# Nanobody designs against a YopX domain protein

The target is the YopX protein domain-containing protein from Coprococcus.

Target sequence: MREILFKAKRESNRKWVEGYYYKENFLTGKSVQHFIRGKDDTDYVVCGETVSQYTGFQDRSDNPIFENDILSVETTSDNGVEKREYIVYFGKSGQWYTVSNDADRDNVLLSTLLHKRAIFLKVTGNTFDEAEKMAHEWLMNFSDKHKLYSAK

Starting nanobody, numbered sequentially along the chain: QVQLQESGGGLVQAGGSLRLSCTVSGRTFSISAMGWFRQAAGKGREFVAAMRLFDGRTYHTDSVKGRFTISKDSAKNTMYLQMNSLKPEDTAVYYCAHARNPGFIRDPDFYPNWGQGTQVTVSS

Predicted complex (target, then binder):
Amino acid sequence: MREILFKAKRESNRKWVEGYYYKENFLTGKSVQHFIRGKDDTDYVVCGETVSQYTGFQDRSDNPIFENDILSVETTSDNGVEKREYIVYFGKSGQWYTVSNDADRDNVLLSTLLHKRAIFLKVTGNTFDEAEKMAHEWLMNFSDKHKLYSAK
Amino acid sequence: QVQLQESGGGLVQAGGSLRLSCTVSGRTFSISAMGWFRQAAGKGREFVAAMRLFDGRTYHTDSVKGRFTISKDSAKNTMYLQMNSLKPEDTAVYYCAHARNPGFIRDPDFYPNWGQGTQVTVSS
């Protein structure tokens, strides 16, 4: 039976929660709240932008693959181990696709990627986690530059 | 290493149109996001529109829906903002922004790379 599952980041702590997604429109007409009902039957308020659908596929360690996940794939070639990262997304054709973080490559169906002869194929990240990491690094560099100017 | 160049700003009468361009130079990736933000005098930067480059998904703030259209020309590494039915309230400095790994696409704090801005002035 195909699992229907979502994940999203909780507003309160920015940690992922998995479960059933739903949204509510309030009668005031101005706000939408997004929720995940977890396996513990708790409703979590989540960041709507982060809501990510389970693809129904697993990596080689049996981890579920979600929308916006980053897959790391290692293959053997004549030049040694070749490493690539792919972002998982839902295409307009109604299928799960991947796109490499190397801009010169075409889209590949997720199912095609998963059947590749690879020595490593695993979920290693997510685009929202990478966005938070990059924003943090920027703020630390900005704070350091501001501190140097202030100490002058 | 990514450099952003905006163009197409200027003075226009209410009801008029402008098309802004943002060209990305340096190393680019299909997994990038690009956005338009604006800052009116005395206000913070406000989200206007954005696009995920790898799947073409677009986002608009409610006040510009139906009036502004974001698009791309991948061969030229250029993003456009077509602004129609302009209002005096649209007067601002418009900034192009780029993030290599898309995530919180509406939030300016998650874009590390910014252009210098282009002034758009809408007179009535």

All structures and effects reported here come from a computer model's assessment of the interface, not from measurement.

## Design 1

Swapping the nanobody's Asp55 to Pro in CDR2 and Pro112 to Glu in CDR3 gives a design predicted to bind worse than the start. Asp55 rests against target Tyr89 and Pro112 grazes target Trp138, but the variant has no reliable placement. Proline may constrain CDR2, or glutamate may be unwelcome beside an aromatic ring.

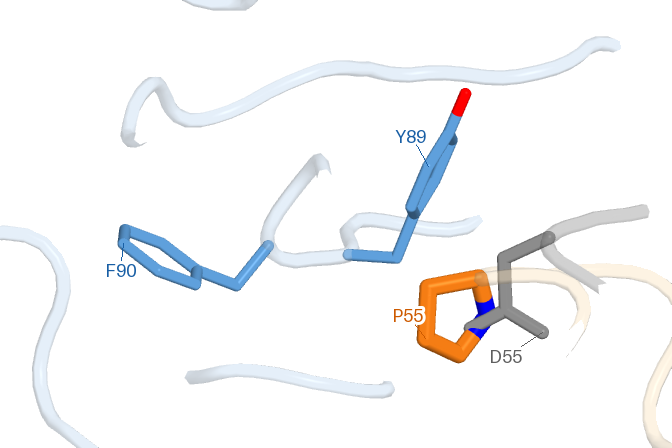
Asp55 to Pro overlaid on the earlier pose by target Tyr89 and Phe90, with the old side chain gray, the new one orange and target residues blue. Only one of the repeated predictions is pictured each time, with dashes for its possible hydrogen bonds; the discussion ignores those that don't recur across predictions.

## Design 2

With Ser30 to Asn in CDR1 and Phe54 to Val in CDR2, predicted binding is worse, and the model finds no convincing pose. Ser30 only brushes the target, whereas Phe54 covers target Tyr89 and Val99. Valine may be too short for that hydrophobic strand surface, though either swap could be responsible.

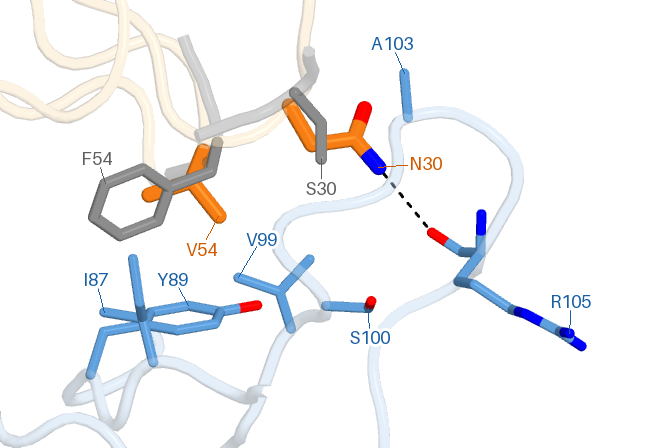
Ser30 to Asn and Phe54 to Val near target Tyr89, Val99 and Ser100.

## Design 3

Ile105 to Val and Arg106 to Ile, both in CDR3, are together predicted to bind better. Val105 keeps the backbone hydrogen bond to target Glu49, while position 106 trades its own for packing against that residue. Nanobody Ile31 also gains contact with target Ser100. Arginine's charge appears dispensable here, despite the nearby acid. This becomes the best design so far.

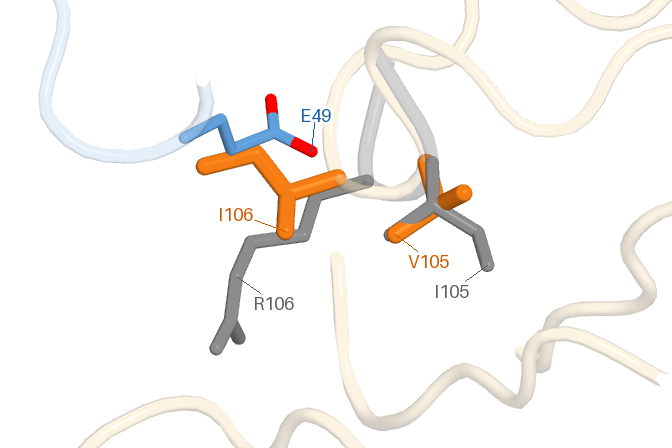
Ile105 to Val and Arg106 to Ile beside target Glu49.

## Design 4

The nanobody's Asp55 to Thr and Asn101 to Phe give a design predicted to bind far worse. Before the swaps, Asp55 meets target Tyr89, and Asn101 in CDR3 lies against target Ala131 and Met134. Afterwards no dependable pose remains, so the contacts cannot show which swap is at fault.

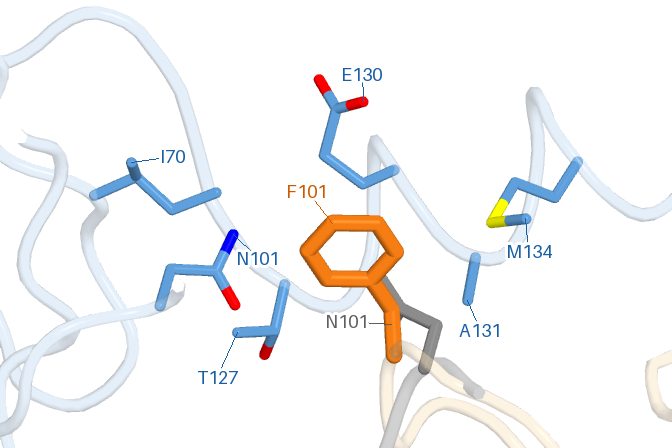
Asn101 to Phe near target Ile70, Glu130, Ala131 and Met134.

## Design 5

A single CDR3 swap, Phe104 to Tyr, is predicted to bind better. The ring still sits against target Thr50, Phe128 and Glu132, although packing on Arg14 and Ala131 drops away. Tyr104 adds a hydrogen bond to target Glu132 and a backbone hydrogen bond to Glu49. Tyrosine probably suits this site because it keeps the aromatic surface while offering a hydroxyl to an acidic neighbour. The swap is carried forward.

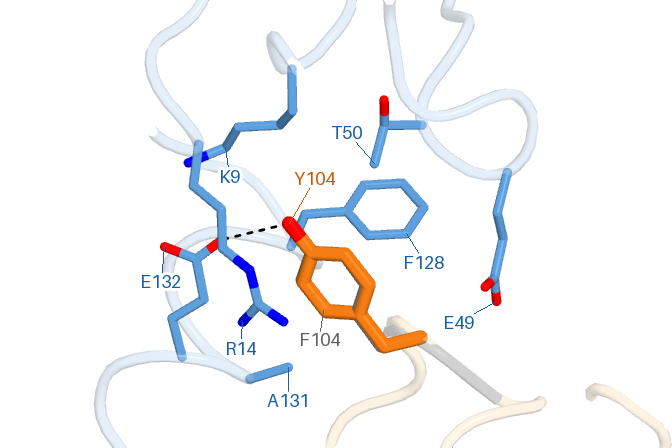
Phe104 to Tyr among target Glu49, Thr50, Phe128 and Glu132.

## Design 6

Ile31 to Phe in CDR1, with Ala99 to Ser in CDR3, leaves predicted binding about the same. Phe31 keeps target Ile87 and Asn101 but exchanges Val99 and Ser100 for Thr127, so the larger ring seems only to redistribute contact. Nanobody position 99 has no consistent partner before or after. Neither swap is kept.

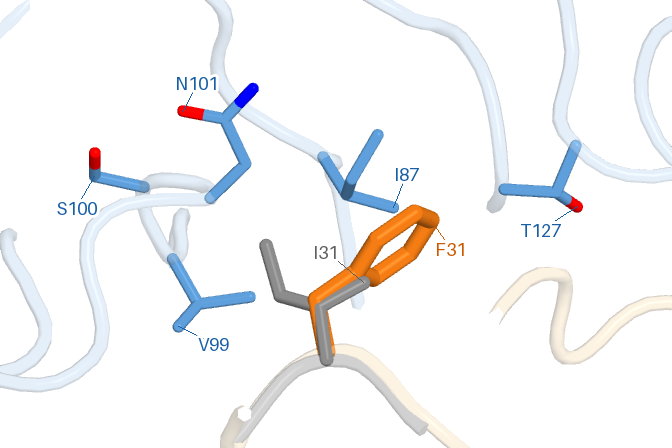
Ile31 to Phe near target Ile87, Val99, Asn101 and Thr127.

## Design 7

Combining Phe54 to Glu with Gly103 to Thr in CDR3 is predicted to bind far worse, with no settled pose. In the best design so far, Phe54 lies on target Ile87, Tyr89 and Val99, a hydrophobic patch unlikely to welcome a charge. Gly103 skims target Glu49, Thr127, Phe128 and Ala131, where a branched side chain may lack room.

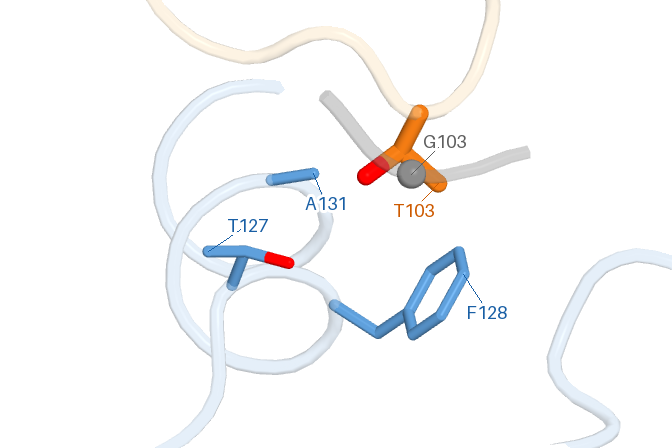
Gly103 to Thr beside target Thr127, Phe128 and Ala131.

## Design 8

Phe54 to Lys and Gly103 to Asn also give far worse predicted binding, and the model cannot place the nanobody reliably. A positive charge at 54 fares no better than a negative one, consistent with a need for nonpolar cover over target Ile87, Tyr89 and Val99. However, both designs also remove Gly103, which could itself explain the losses.

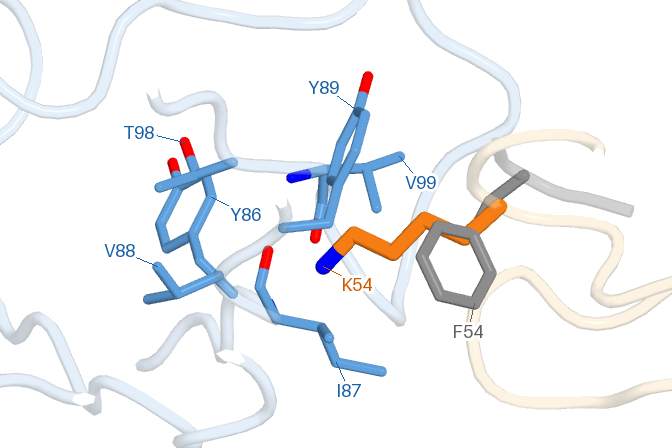
Phe54 to Lys overlaid on the earlier pose by target Ile87, Tyr89 and Val99.

## Design 9

With Gly103 to Ser and Tyr104 to Leu, the nanobody is predicted to bind far worse. Ser103 presses on target Thr127 and Phe128, but Leu104 only grazes Phe128 and loses tyrosine's hydrogen bonds. The nanobody shifts, giving up Val105's bond to target Glu49 and Ile31's contact with target Ser100. Its Arg57 now hydrogen-bonds to the target backbone at Glu49 and Val51, and its Tyr59 meets Glu49. These gains apparently cannot replace the original CDR3 fit.

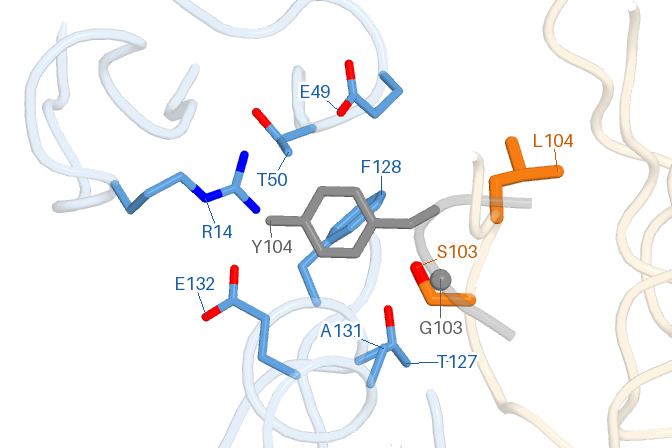
Gly103 to Ser and Tyr104 to Leu near target Glu49, Thr127, Phe128 and Glu132.

## Design 10

The CDR3 swaps Val105 to Gln and Phe110 to Asn make predicted binding far worse and leave the pose uncertain. Val105 bonds to target Glu49 through its backbone, which glutamine could in principle also do. Phe110 covers target Ala131, Glu132 and Ala135 on a helix, so replacing its broad ring with a small amide is the likelier cause.

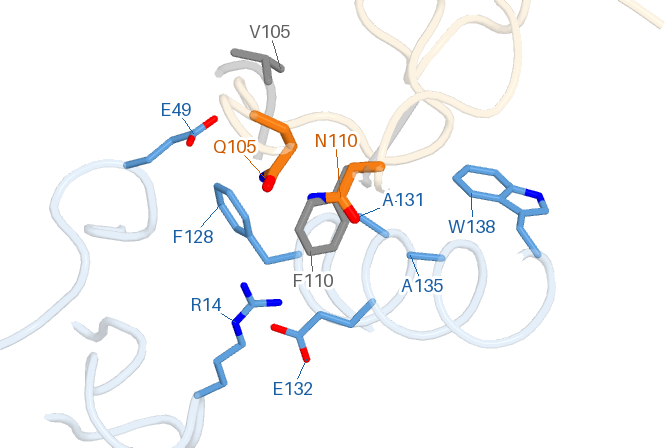
Val105 to Gln and Phe110 to Asn overlaid on the earlier pose by target Glu49, Ala131, Glu132 and Ala135.

## Design 11

Pro102 to Thr and Pro112 to Phe, both in CDR3, yield a design predicted to bind far worse. Pro102 lightly touches target Thr127 and Pro112 sits against target Trp138, while the variant has no trustworthy pose. Losing both prolines may loosen the loop, or phenylalanine may be too bulky at 112.

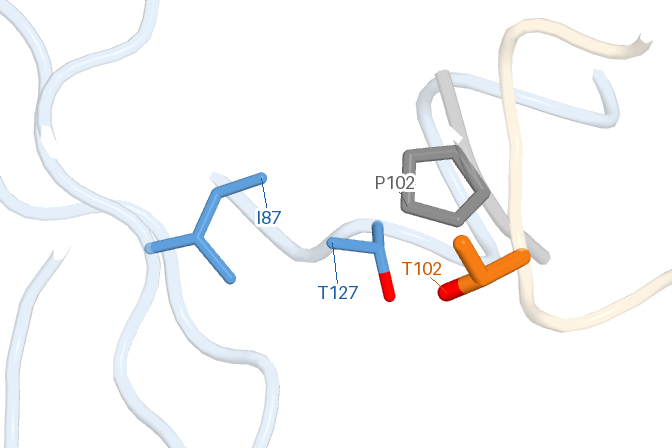
Pro102 to Thr overlaid on the earlier pose by target Ile87 and Thr127.

## Design 12

Pairing the nanobody's Ile31 to Phe with Asn101 to Phe makes no appreciable difference to predicted binding. Phe31 keeps target Ile87, Ser100 and Asn101 but loses Val99. Phe101 adds target Ile70 and Glu130 to the existing Met134 contact, without evident benefit, and neither swap is kept. Since Phe101 is tolerated here, suspicion in design 4 shifts toward Thr55, although the backgrounds differ.

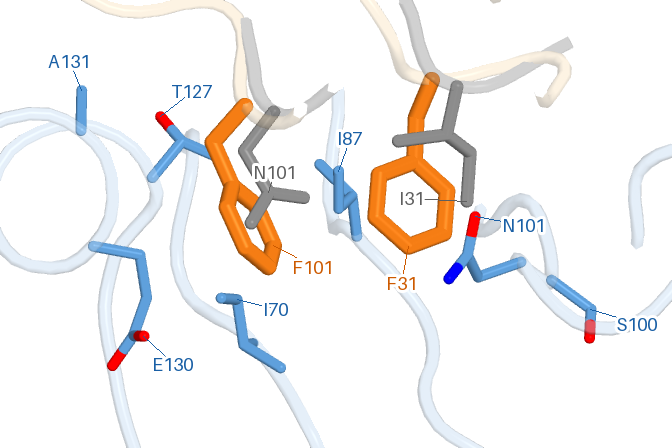
Ile31 to Phe and Asn101 to Phe near target Ile70, Ile87, Asn101 and Glu130.

## Design 13

Ala99 to Ser and Asn101 to His in the nanobody's CDR3 are predicted to bind better. Where asparagine meets only target Met134, histidine also lies against Glu130 and Ala131. Ser99 grazes target Met134, and nanobody Pro112 now packs there too. A compact polar ring plausibly suits this partly acidic, partly hydrophobic helix face, though neither swap is tested alone. Both enter the best design so far.

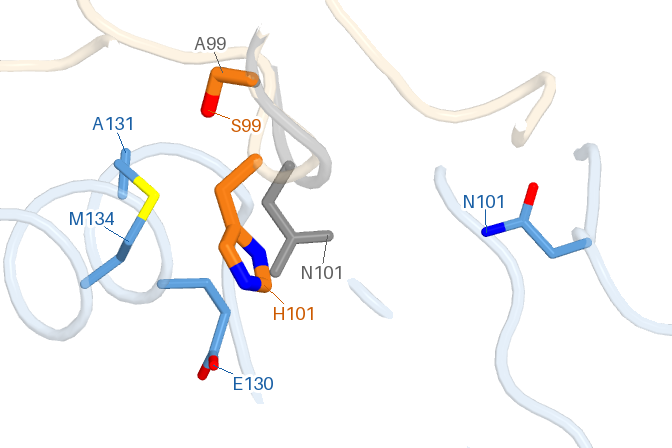
Ala99 to Ser and Asn101 to His beside target Glu130, Ala131 and Met134.

## Design 14

With Ile31 to Phe and Pro102 to Ser, predicted binding is better. Phe31 leaves target Val99 and Ser100 for Ile70, Glu85 and Tyr86, retaining Ile87 and both its packing and backbone hydrogen bond with target Asn101. Ser102 turns proline's light touch on target Thr127 into a backbone hydrogen bond, perhaps because serine frees the loop and restores a backbone NH.

Nanobody Ser30 gains packing on target Val99 and a hydrogen bond to the Ser100 backbone, while Phe54 loses Val99. Phe31 brought no net gain in its earlier pairings, so the benefit may come from Ser102 or from the combination. Both swaps are kept.

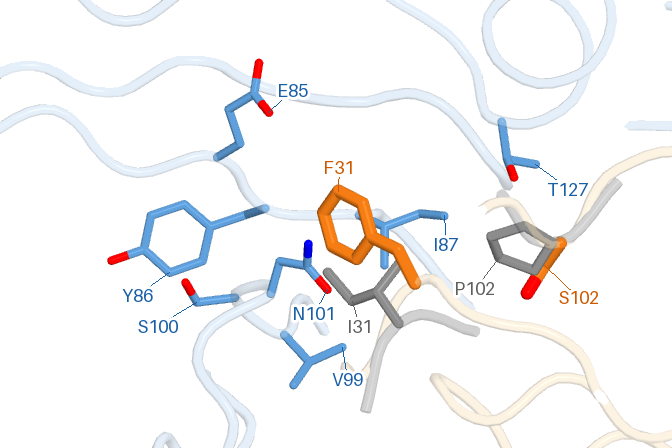
Ile31 to Phe and Pro102 to Ser near target Glu85, Tyr86, Ile87, Asn101 and Thr127.

## Design 15

On its own, Tyr104 to Asn is predicted to bind far worse, and no credible pose survives. Tyr104 fits among target Arg14, Thr50, Phe128 and Glu132 and hydrogen-bonds to Glu49 and Glu132. Asparagine can form hydrogen bonds but lacks the reach and flat surface. Together with the phenylalanine and leucine variants, this suggests that the aromatic ring is central and the hydroxyl a bonus.

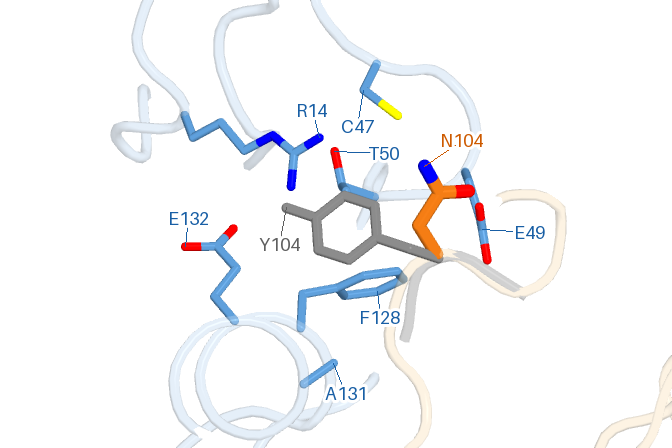
Tyr104 to Asn overlaid on the earlier pose by target Arg14, Thr50, Phe128 and Glu132.

## Design 16

Swapping only Tyr59 to Lys in CDR2 gives far worse predicted binding, without a well-defined pose. Tyr59 has no persistent target partner in the best design so far, so the contacts do not explain this result. It may support the nanobody's own loops.

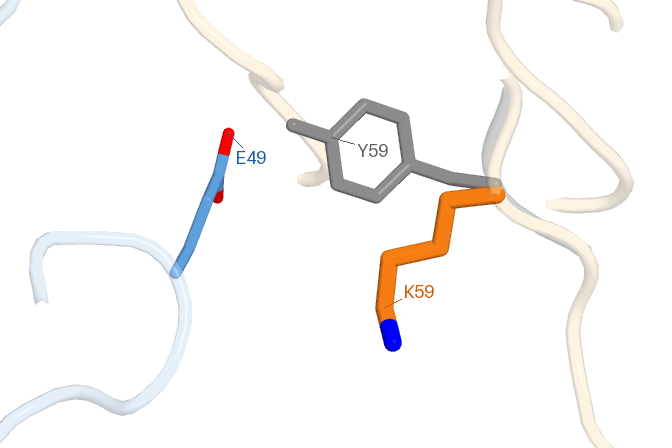
Tyr59 to Lys overlaid on the earlier pose near target Glu49.

## Design 17

Phe31 to Ile with Asp55 to Gly is predicted to bind far worse, and the pose becomes unreliable. The swaps remove the ring lying on target Ile70, Glu85, Tyr86, Ile87 and Asn101, and the side chain touching target Tyr89. Isoleucine was compatible with earlier designs, whereas every design replacing Asp55 fares worse. That points toward position 55, though it is never changed alone.

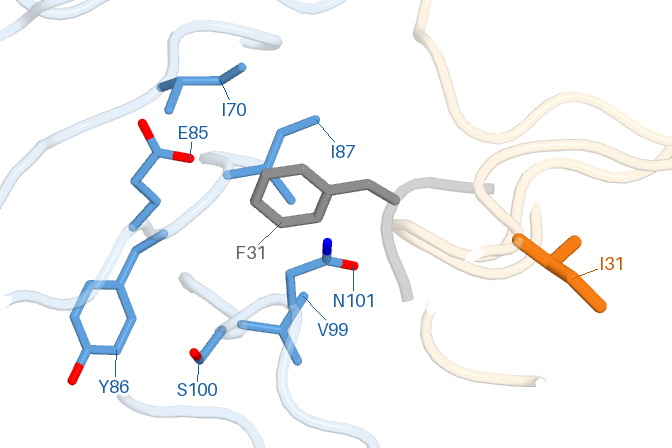
Phe31 to Ile overlaid on the earlier pose by target Ile70, Tyr86, Ile87 and Asn101.

## The overall best design

Design 14 is the overall best, predicted to bind far better than the start and with a confidently modelled interface. It carries Ile31 to Phe, Ala99 to Ser, Asn101 to His, Pro102 to Ser, Phe104 to Tyr, Ile105 to Val and Arg106 to Ile.

Final sequence: QVQLQESGGGLVQAGGSLRLSCTVSGRTFSFSAMGWFRQAAGKGREFVAAMRLFDGRTYHTDSVKGRFTISKDSAKNTMYLQMNSLKPEDTAVYYCAHSRHSGYVIDPDFYPNWGQGTQVTVSS

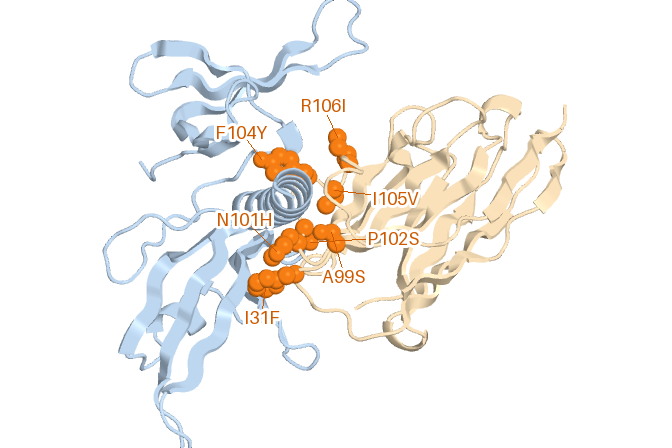
The whole final complex, with the target pale blue, the nanobody pale orange and side chains that differ from the start as orange spheres.

## What this target wants from a binder

On the target's helices, the predictions favor aromatic side chains from CDR3. The clearest case is Tyr104, which packs on target Phe128 and hydrogen-bonds to Glu132. Phe110 covers target Ala131 and Ala135, while His101 and Pro112 meet target Met134. The backbones of Tyr104 and Val105 bond to target Glu49, and that of Ser102 to target Thr127.

On the target's strands, the predictions favor hydrophobic rings at nanobody positions 31 and 54, around target Ile87 and Tyr89, with Asp55 retained alongside. Hydrogen bonds from Ser30 to target Ser100 and Asn101, and from Arg52 to target Asn68, complete this side.

Single swaps argue against asparagine at 104 and lysine at 59. Paired swaps, where blame is less certain, argue against small or charged residues at 54, a small polar residue at 110, and replacing Asp55, Gly103 or Pro112.